The target was the RNA chaperone Hfq from Bacillus, with this sequence: MGRNVMELQTKILDEIMNSKKEIELILVNGFRMKGTIEGHDKFSIVFKSNGNQQMIFKHAISTIVR

The starting antibody Fv, numbered sequentially along each chain, was: VH: QVQLQESGAGLVKPSETLSLTCGVAGGSISGYFWSWIRQPPGKGLEWIGEIFGSDNIFYNPSLKSRVTISVDTSKSQFSLKLSSVTAADTAVYYCARGGVEGISGSAFDYWGQGTLVTVSS VL: DIQMTQSPSILSASVGDRVTITCRASQSIDGFLAWYQQKPGKAPTLVIYDASKLASGVPSRFSGTESGTEFTLTISSLQPDDFATYYCQQGQLVPFTFGQGTKLEIK

Predicted structure:
């Protein structure tokens, strides 16, 4: 993954997190979740859905619909 | 206002490939999920598959070996190919946009008018 | 696959009636439930998304509710334009699946 892709990914995740807007995650197996991004690092995000937080590895994510 | 229109041959011979194109007008093709859904005459609805971008694709497992969905953003179109058709593939075929106001991919807020494809010798 | 079971298959009613159509999912779908209206020879149109939210342009006499894996579509005072076939659809896990439909007919 190139430097420009990592910088754009971080920027987008920060924007979503700072907006506190509910978004939709689509996992690579086609499972959909609605919630908010509460944090992220190089390999994962912290996702809050229905009052529960979970860590989701970025490689399991197909699409973020914001 | 987004408008969708299916086009393609309405009669396909058994064992051949069904090929349809959906034209998208009045909105961007980028940033949305696009689905094909079919309905045999007088029967219910079956989701065929969806595409986001050029390579983020999910297919109905019941059709996965025979189905290809693709997007041409320069023409604002997406397409369906279904190979090795039989009479069981006779249906009205719809294209649809996944989303409500462009956010959720789990419901279909715009549909084409549908096109009947008959598989007959 | 998540199975969606609608009831009744056919519902006869008069203008002005309150009608309720139900849909049951074979597993939890976290409110990823849509309702569609389809008239003969026409494409489906979205009525309800996210179990209870009205789609744009849909009259307020339509409403949806969720309880566990059971979902309802209610029309509070049936109008002539409402006679159609209604489908539920789960949107949580591919393949997306539809109920078998409920035909709402004039009594």
């Amino acid at each position: 993954m190139g430097r420009n892709v990592m910088e754009l990914q971080t920027k987008i995740l920060d924007e979503i997190m700072n907006s506190k807007k509910e978004i939709e995650l689509i996992l690579v197996n086609g499972f959909r979740m609605k919630g908010t991004i509460e944090g992220h690092d190089k390999f994962s995000i912290v996702f809050k859905s229905n009052g529960n937080q979970q860590m989701i590895f970025k490689h399991a994510i197909s699409t973020i619909v914001r | 206002q987004v408008q969708l229109q299916e086009s393609g041959a309405g009669l396909v011979k058994p064992s051949e490939t069904l090929s349809l194109t959906c034209g998208v007008a009045g909105g961007s093709i980028s940033g949305y999920f696009w689905s094909w859904i079919r309905q045999p005459p007088g029967k219910g609805l079956e989701w065929i598959g969806e595409i986001f971008g050029s390579d983020n694709i999910f297919y109905n497992p019941s059709l996965k070996s025979r189905v290809t969905i693709s997007v041409d953003t320069s023409k604002s179109q997406f397409s369906l190919k279904l190979s090795s058709v039989t009479a069981a593939d006779t249906a009205v075929y719809y294209c649809a946009r996944g989303g409500v106001e462009g956010i959720s991919g789990s419901a279909f807020d715009y549909w084409g008018q549908g096109t009947l494809v008959t598989v007959s010798s | 696959d998540i199975q969606m079971t609608q009831s009744p298959s056919i519902l006869s009613a008069s203008v002005g009636d309150r009608v309720t159509i139900t849909c049951r999912a074979s597993q939890s779908i976290d409110g990823f439930l849509a309702w569609y209206q389809q008239k003969p020879g026409k494409a489906p149109t979205l009525v309800i998304y996210d179990a209870s939210k009205l789609a744009s342009g849909v009259p307020s006499r339509f409403s949806g509710t969720e309880s566990g894996t059971e979902f309802t579509l209610t029309i509070s005072s049936l109008q002539p334009d409402d006679f159609a076939t209604y489908y539920c659809q789960q949107g949580q896990l591919v393949p997306f699946t539809f109920g078998q439909g409920t035909k709402l007919e004039i009594k």

Every structure and every effect on binding described here was predicted by computer, and none was measured.

The first mutant combined heavy-chain E50Q with light-chain V94R. The glutamate had formed a salt bridge with target R32, and the valine had rested against target G30. The pair was expected to reduce affinity sharply, so the starting design stayed. No reliable binding pose emerged. Removing a negative charge and adding a positive one near a target arginine was plausibly unfavorable, though either swap could have been responsible.

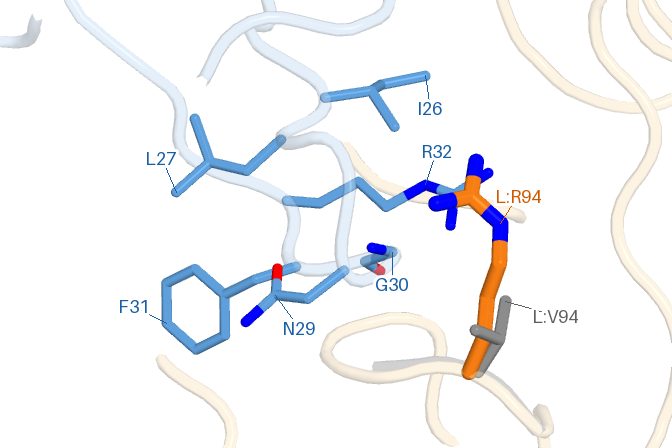
Light-chain V94R laid onto the earlier pose, with the old side chain gray, the new one orange, and target residues including G30 and R32 blue. These views use one predicted model apiece and draw its polar contacts as dashes; the discussion ignores those that don't recur across predictions.

Next came two light-chain swaps, F32M and Q92R. The phenylalanine had lain across target R32, M33 and K34, while the glutamine had touched target F31 and hydrogen-bonded to the backbone of target R32. Here too, a large reduction in affinity was expected. The antibody could not be placed with confidence, perhaps because it had lost a flat ring and gained a positive charge beside a basic stretch of the target.

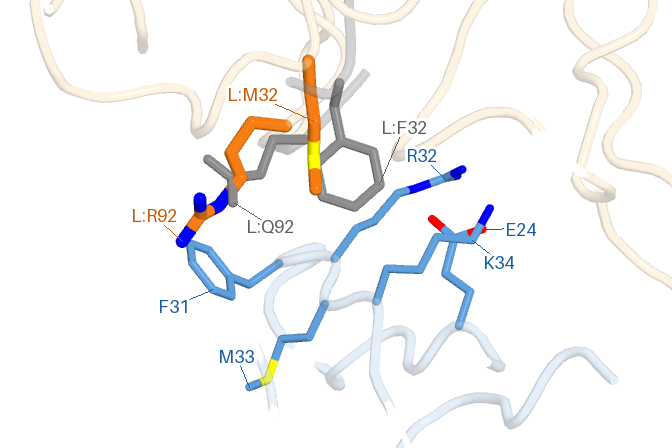
Light-chain F32M and Q92R beside target F31, R32, M33 and K34.

The third mutant carried I103D and G105A in heavy-chain CDR3. The isoleucine had only grazed target V65, and the glycine had made a backbone hydrogen bond to target E24. These swaps were expected to enhance affinity, and both were carried forward.

The alanine kept that bond and added packing against target V65, while the aspartate made a backbone hydrogen bond with target K34. Heavy-chain S106 replaced S104 as a partner for target E24. The gains may have outweighed a new, close approach of like charges between light-chain K53 and target K34.

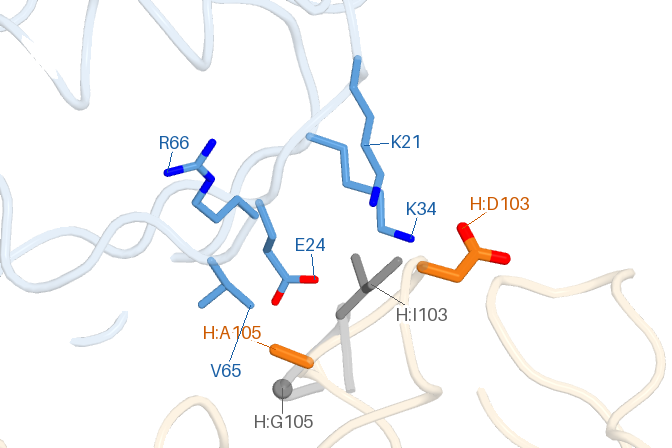
Heavy-chain I103D and G105A with target E24, K34 and V65.

On that background, heavy-chain E50A and D103T changed the residues that had bridged to target R32 and bonded to target K34, respectively. Expected affinity fell far below that of the best design so far. There was no dependable structure to inspect, but alanine could not have supplied the salt bridge, which made its loss a reasonable suspect.

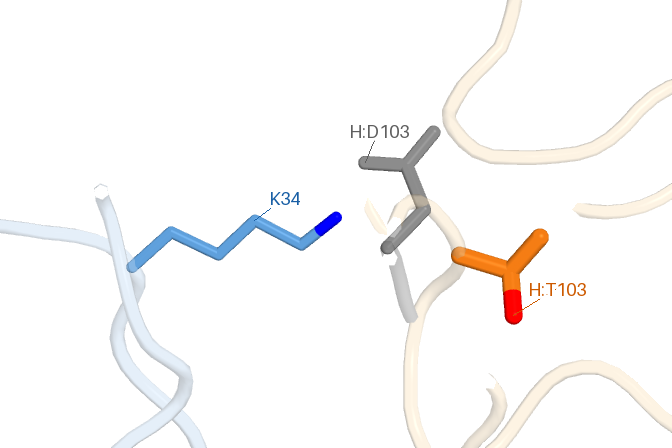
Heavy-chain D103T, overlaid on the earlier pose, near target K34.

Heavy-chain N56M and S104E followed. The asparagine had hydrogen-bonded to target S62 and T63, and the serine had brushed target E24 and K34. This mutant was expected to reduce affinity greatly, and its pose was uncertain. Methionine lacked the amide for those bonds, and the glutamate may have been repelled by target E24.

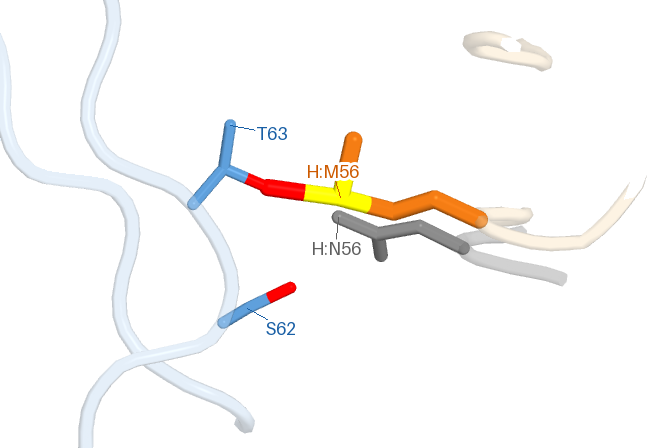
Heavy-chain N56M next to target S62 and T63.

The sixth mutant paired heavy-chain G102L, at a glycine in faint contact with target K21, with light-chain L93V, at a leucine that had leaned on target F31. The expectation was a steep reduction in affinity, with no convincing complex. Possibly the heavy-chain loop needed glycine's flexibility, or the shorter valine could not reach the target's ring.

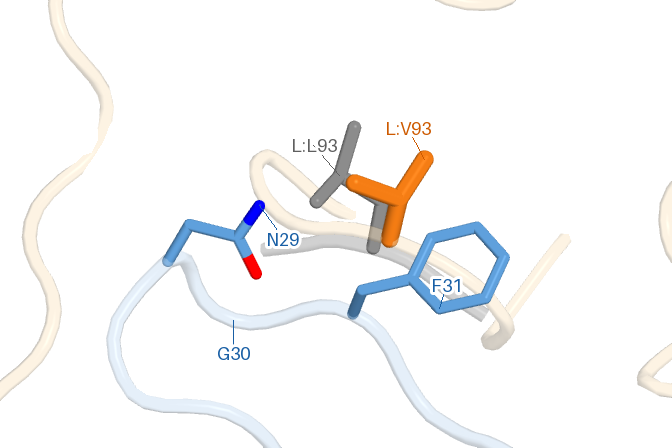
Light-chain L93V alongside target N29, G30 and F31.

Then heavy-chain F33S was tried with light-chain V94Q. The phenylalanine had pressed against target I26 and T63, and the valine against target G30. Together the swaps were expected to reduce affinity severely. The binding geometry was left unresolved, but both traded a hydrophobic side chain for a polar one, which probably suited these packing sites poorly.

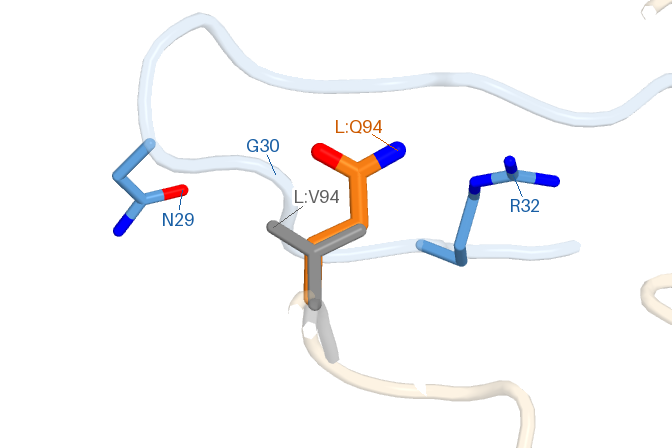
Light-chain V94Q with target N29, G30 and R32.

Back in heavy-chain CDR3, the eighth mutant introduced V100G and A105S. The valine had made no lasting target contact, while the alanine had a backbone bond to target E24 and touched target V65. An enhancement of affinity was expected, and this became the best design so far.

The serine kept the backbone bond and added hydrogen bonds to target E24 and R32, whereas the glycine made no steady contact. Heavy-chain F33 shifted from target T63 to V65, and heavy-chain D103 and S106 lost their bonds to the target. A small hydroxyl linking oppositely charged residues offered an appealing explanation, although the glycine could also have helped by relaxing the loop.

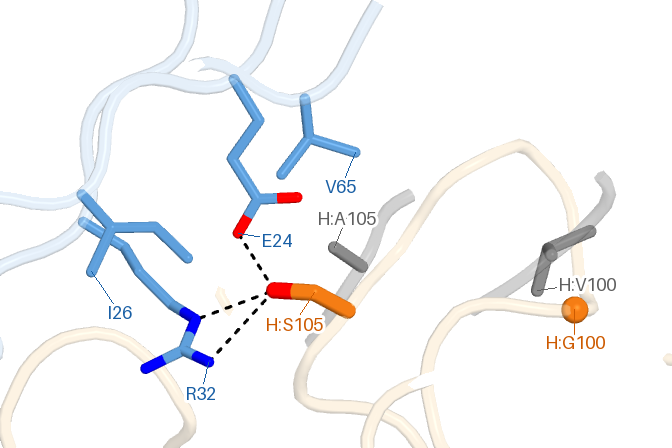
Heavy-chain V100G and A105S with target E24, I26, R32 and V65.

Two heavy-chain aromatics changed next, through F33Y and F52T. The first had covered target I26 and V65, and the second target T63. This combination was expected to reduce affinity. The tyrosine kept the old contacts and reached target T63 as well, but the threonine had no stable partner, and light-chain V94 lost a backbone hydrogen bond with target G30. The missing ring at heavy-chain position 52 seemed the likelier cause.

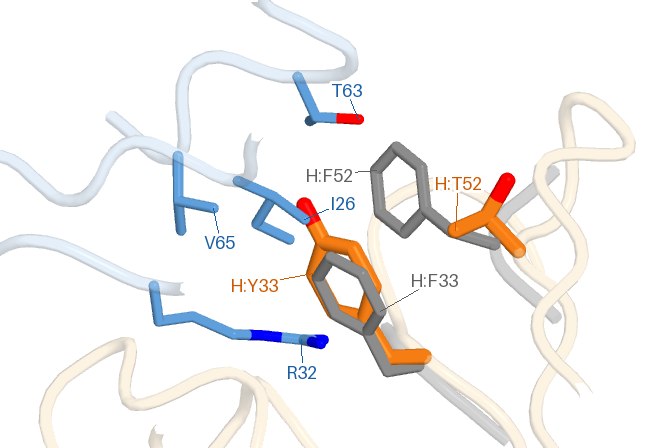
Heavy-chain F33Y and F52T near target I26, T63 and V65.

In the tenth mutant, heavy-chain S105R accompanied light-chain L93H. The serine had linked target E24 and R32, and the leucine had sat against target F31. Affinity was expected to drop a long way, and no trustworthy pose was found. Arginine may have been too bulky and too positive beside target R32, while histidine offered a more polar surface than leucine.

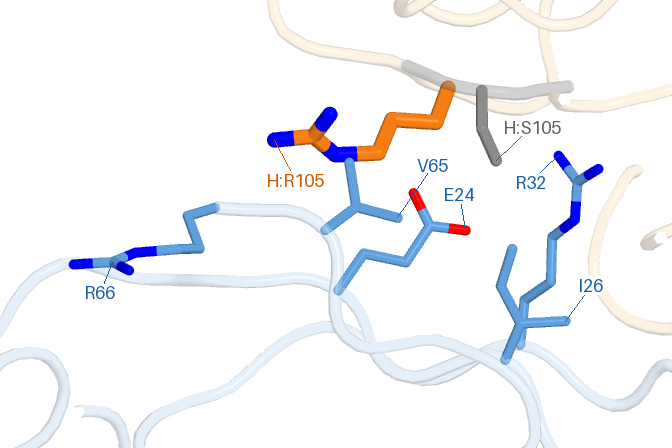
Heavy-chain S105R among target E24, I26, R32 and V65.

Heavy-chain F33L then came with light-chain Q92K. The ring had contacted target I26 and V65, and the glutamine had engaged target F31 and the R32 backbone. The swaps were expected to reduce affinity. Lysine preserved the glutamine's contacts and also packed against target R32, whereas leucine held target I26 but lost V65. That suggested the smaller heavy-chain side chain covered too little surface.

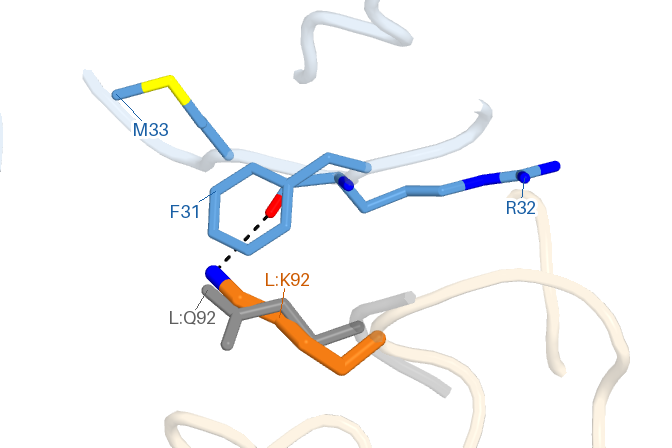
Light-chain Q92K beside target F31, R32 and M33.

The twelfth mutant repeated light-chain F32M and Q92R, now on the best design so far. As before, the phenylalanine had spanned target R32 to K34, and the glutamine had met target F31 and the R32 backbone. Once again the pair was expected to reduce affinity drastically, with no credible pose. The intervening changes in heavy-chain CDR3 apparently could not compensate.

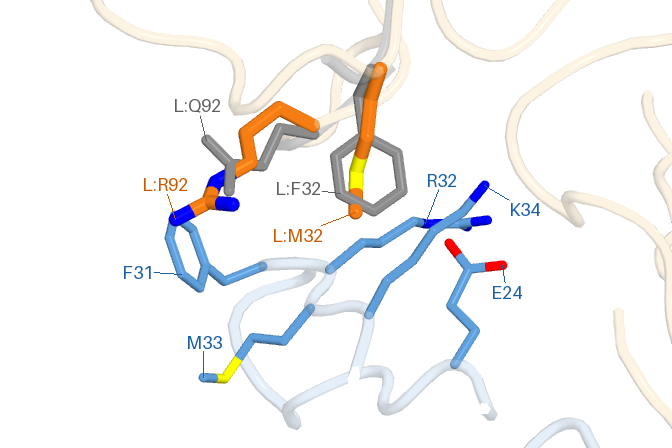
Light-chain F32M and Q92R with target E24 and F31 through K34.

Another pairing joined heavy-chain F33S to light-chain Q92R, replacing the ring on target I26 and V65 and the glutamine at target F31 and R32. A major reduction in affinity was expected. The prediction settled on no clear arrangement. Lost hydrophobic cover and charge repulsion were both plausible, and this mutant could not separate them.

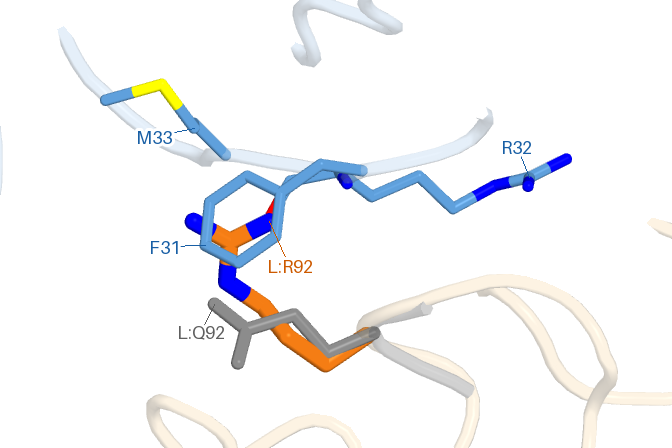
Light-chain Q92R, superimposed on the earlier pose, with target F31, R32 and M33.

Light-chain Q92R was also combined with heavy-chain S106I. The glutamine had held target F31 and the R32 backbone, while the serine had only skimmed target R32. This mutant was expected to reduce affinity strongly. The antibody adopted a different pose, with the arginine hydrogen-bonded to target T63 and the isoleucine just reaching target G30 and R32. The original arrangement seemed unable to accommodate one or both swaps.

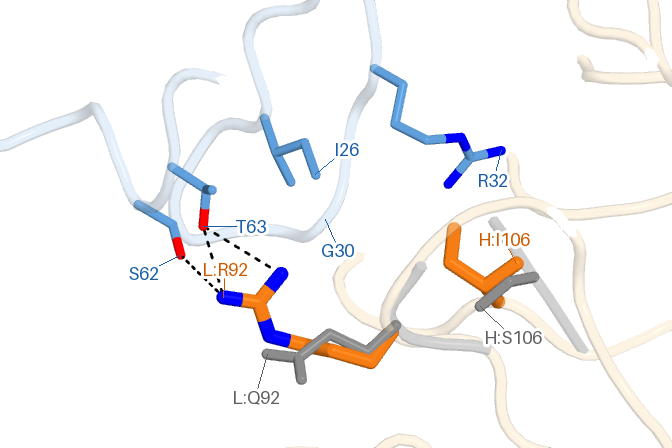
Light-chain Q92R and heavy-chain S106I, with the old binder laid onto the new pose, near target G30, R32 and T63.

The fifteenth mutant carried heavy-chain E50Q and S105F. Both old residues had engaged target R32, the glutamate by a salt bridge and the serine by a hydrogen bond, and the serine had also bonded to target E24. The expected result was greatly reduced affinity. No pose could be trusted, but the target arginine presumably lost polar partners, and the large ring may have crowded the site.

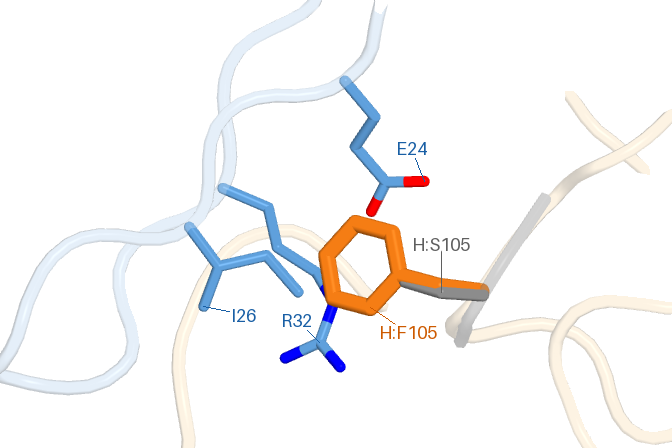
Heavy-chain S105F, placed on the earlier pose, with target E24, I26 and R32.

Heavy-chain D103N and light-chain G31D came next. By now the aspartate was only lightly touching target K21, E24 and R66, and the glycine had no consistent contact. This pair was expected to enhance affinity, and both swaps were kept.

The new light-chain aspartate formed a salt bridge with target K34, while the asparagine merely grazed target E24 and V65. The added charge pair was the most visible explanation, though removing a negative charge near target E24 may have contributed too.

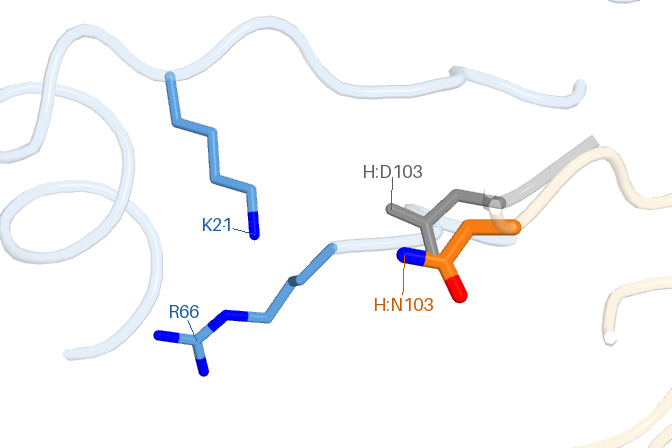
Heavy-chain D103N near target K21 and R66.

From there, heavy-chain F33L was tested with light-chain G91Y. The phenylalanine had rested on target I26 and V65, and the glycine had scarcely met target R32. Relative to the best design so far, reduced affinity was expected. Leucine only just reached the ring's former partners, tyrosine added little contact, and heavy-chain S105 lost its hydrogen bond to target R32. Looser packing and that lost bond probably contributed.

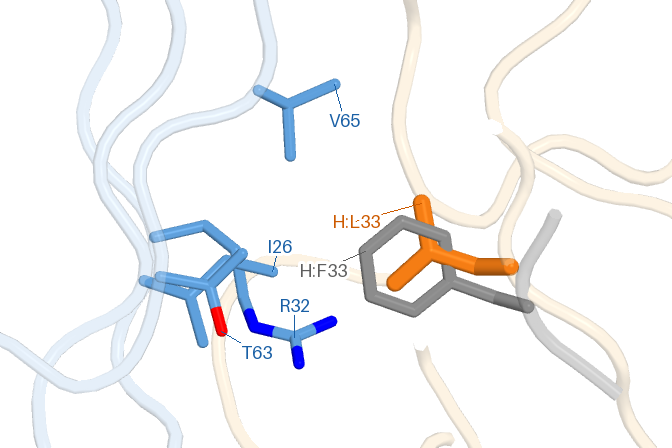
Heavy-chain F33L with target I26, R32, T63 and V65.

The eighteenth mutant combined heavy-chain F58P and S105N. The phenylalanine had lain over target I26, V28 and G30, and the serine had bonded to target E24 and R32. These swaps were expected to reduce affinity by a wide margin. Proline made no steady contact. Asparagine bonded to target E24 and packed against it and V65, but lost the bond to target R32, which heavy-chain S106 now leaned on. Uncovering the hydrophobic patch was likely a substantial part of the cost.

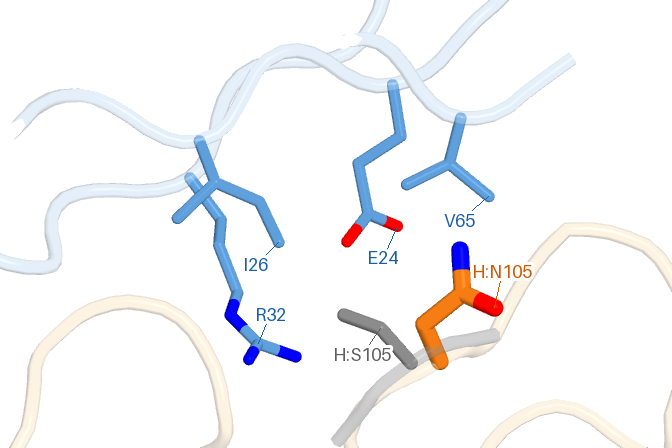
Heavy-chain S105N among target E24, I26, R32 and V65.

The best design overall was therefore the sixteenth mutant, which differed from the start by heavy-chain V100G, I103N and G105S and light-chain G31D. It was expected to enhance affinity greatly over the start, and its interface was predicted with moderate confidence.

Its sequence was: VH: QVQLQESGAGLVKPSETLSLTCGVAGGSISGYFWSWIRQPPGKGLEWIGEIFGSDNIFYNPSLKSRVTISVDTSKSQFSLKLSSVTAADTAVYYCARGGGEGNSSSAFDYWGQGTLVTVSS VL: DIQMTQSPSILSASVGDRVTITCRASQSIDDFLAWYQQKPGKAPTLVIYDASKLASGVPSRFSGTESGTEFTLTISSLQPDDFATYYCQQGQLVPFTFGQGTKLEIK

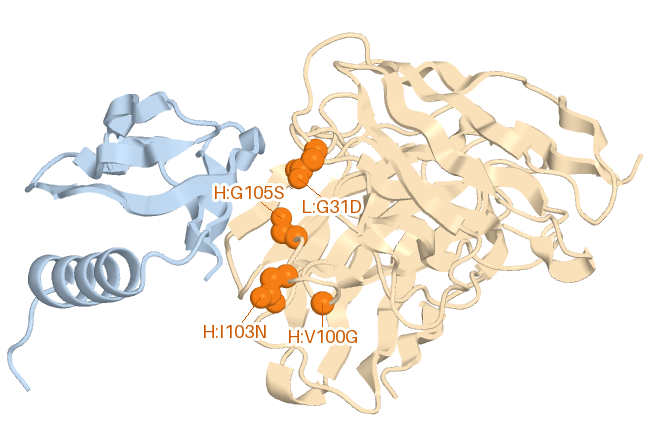
The whole final complex, with the target pale blue, the binder pale orange, and side chains that differ from the start as orange spheres.

So what did this target want from a binder? The predictions favored aromatic cover, with heavy-chain F33, F52 and F58 over the patch formed by target I26, V28, G30, T63 and V65, and light-chain F32 across target R32 to K34. Around target R32, they favored an acid at heavy-chain position 50, a ring at light-chain position 96, and a small serine at heavy-chain position 105 that also reached target E24. Target K34 was matched by light-chain D31 and D50. Along target G30 to R32, light-chain Q92 and V94 supplied backbone hydrogen bonds, with hydrophobic L93 between them.

Because swaps always came in pairs, these individual preferences remained inferences. With that caution, the predictions argued against shrinking the aromatic residues, neutralizing heavy-chain E50, putting bulk at heavy-chain position 105, or placing arginine at light-chain position 92 or 94.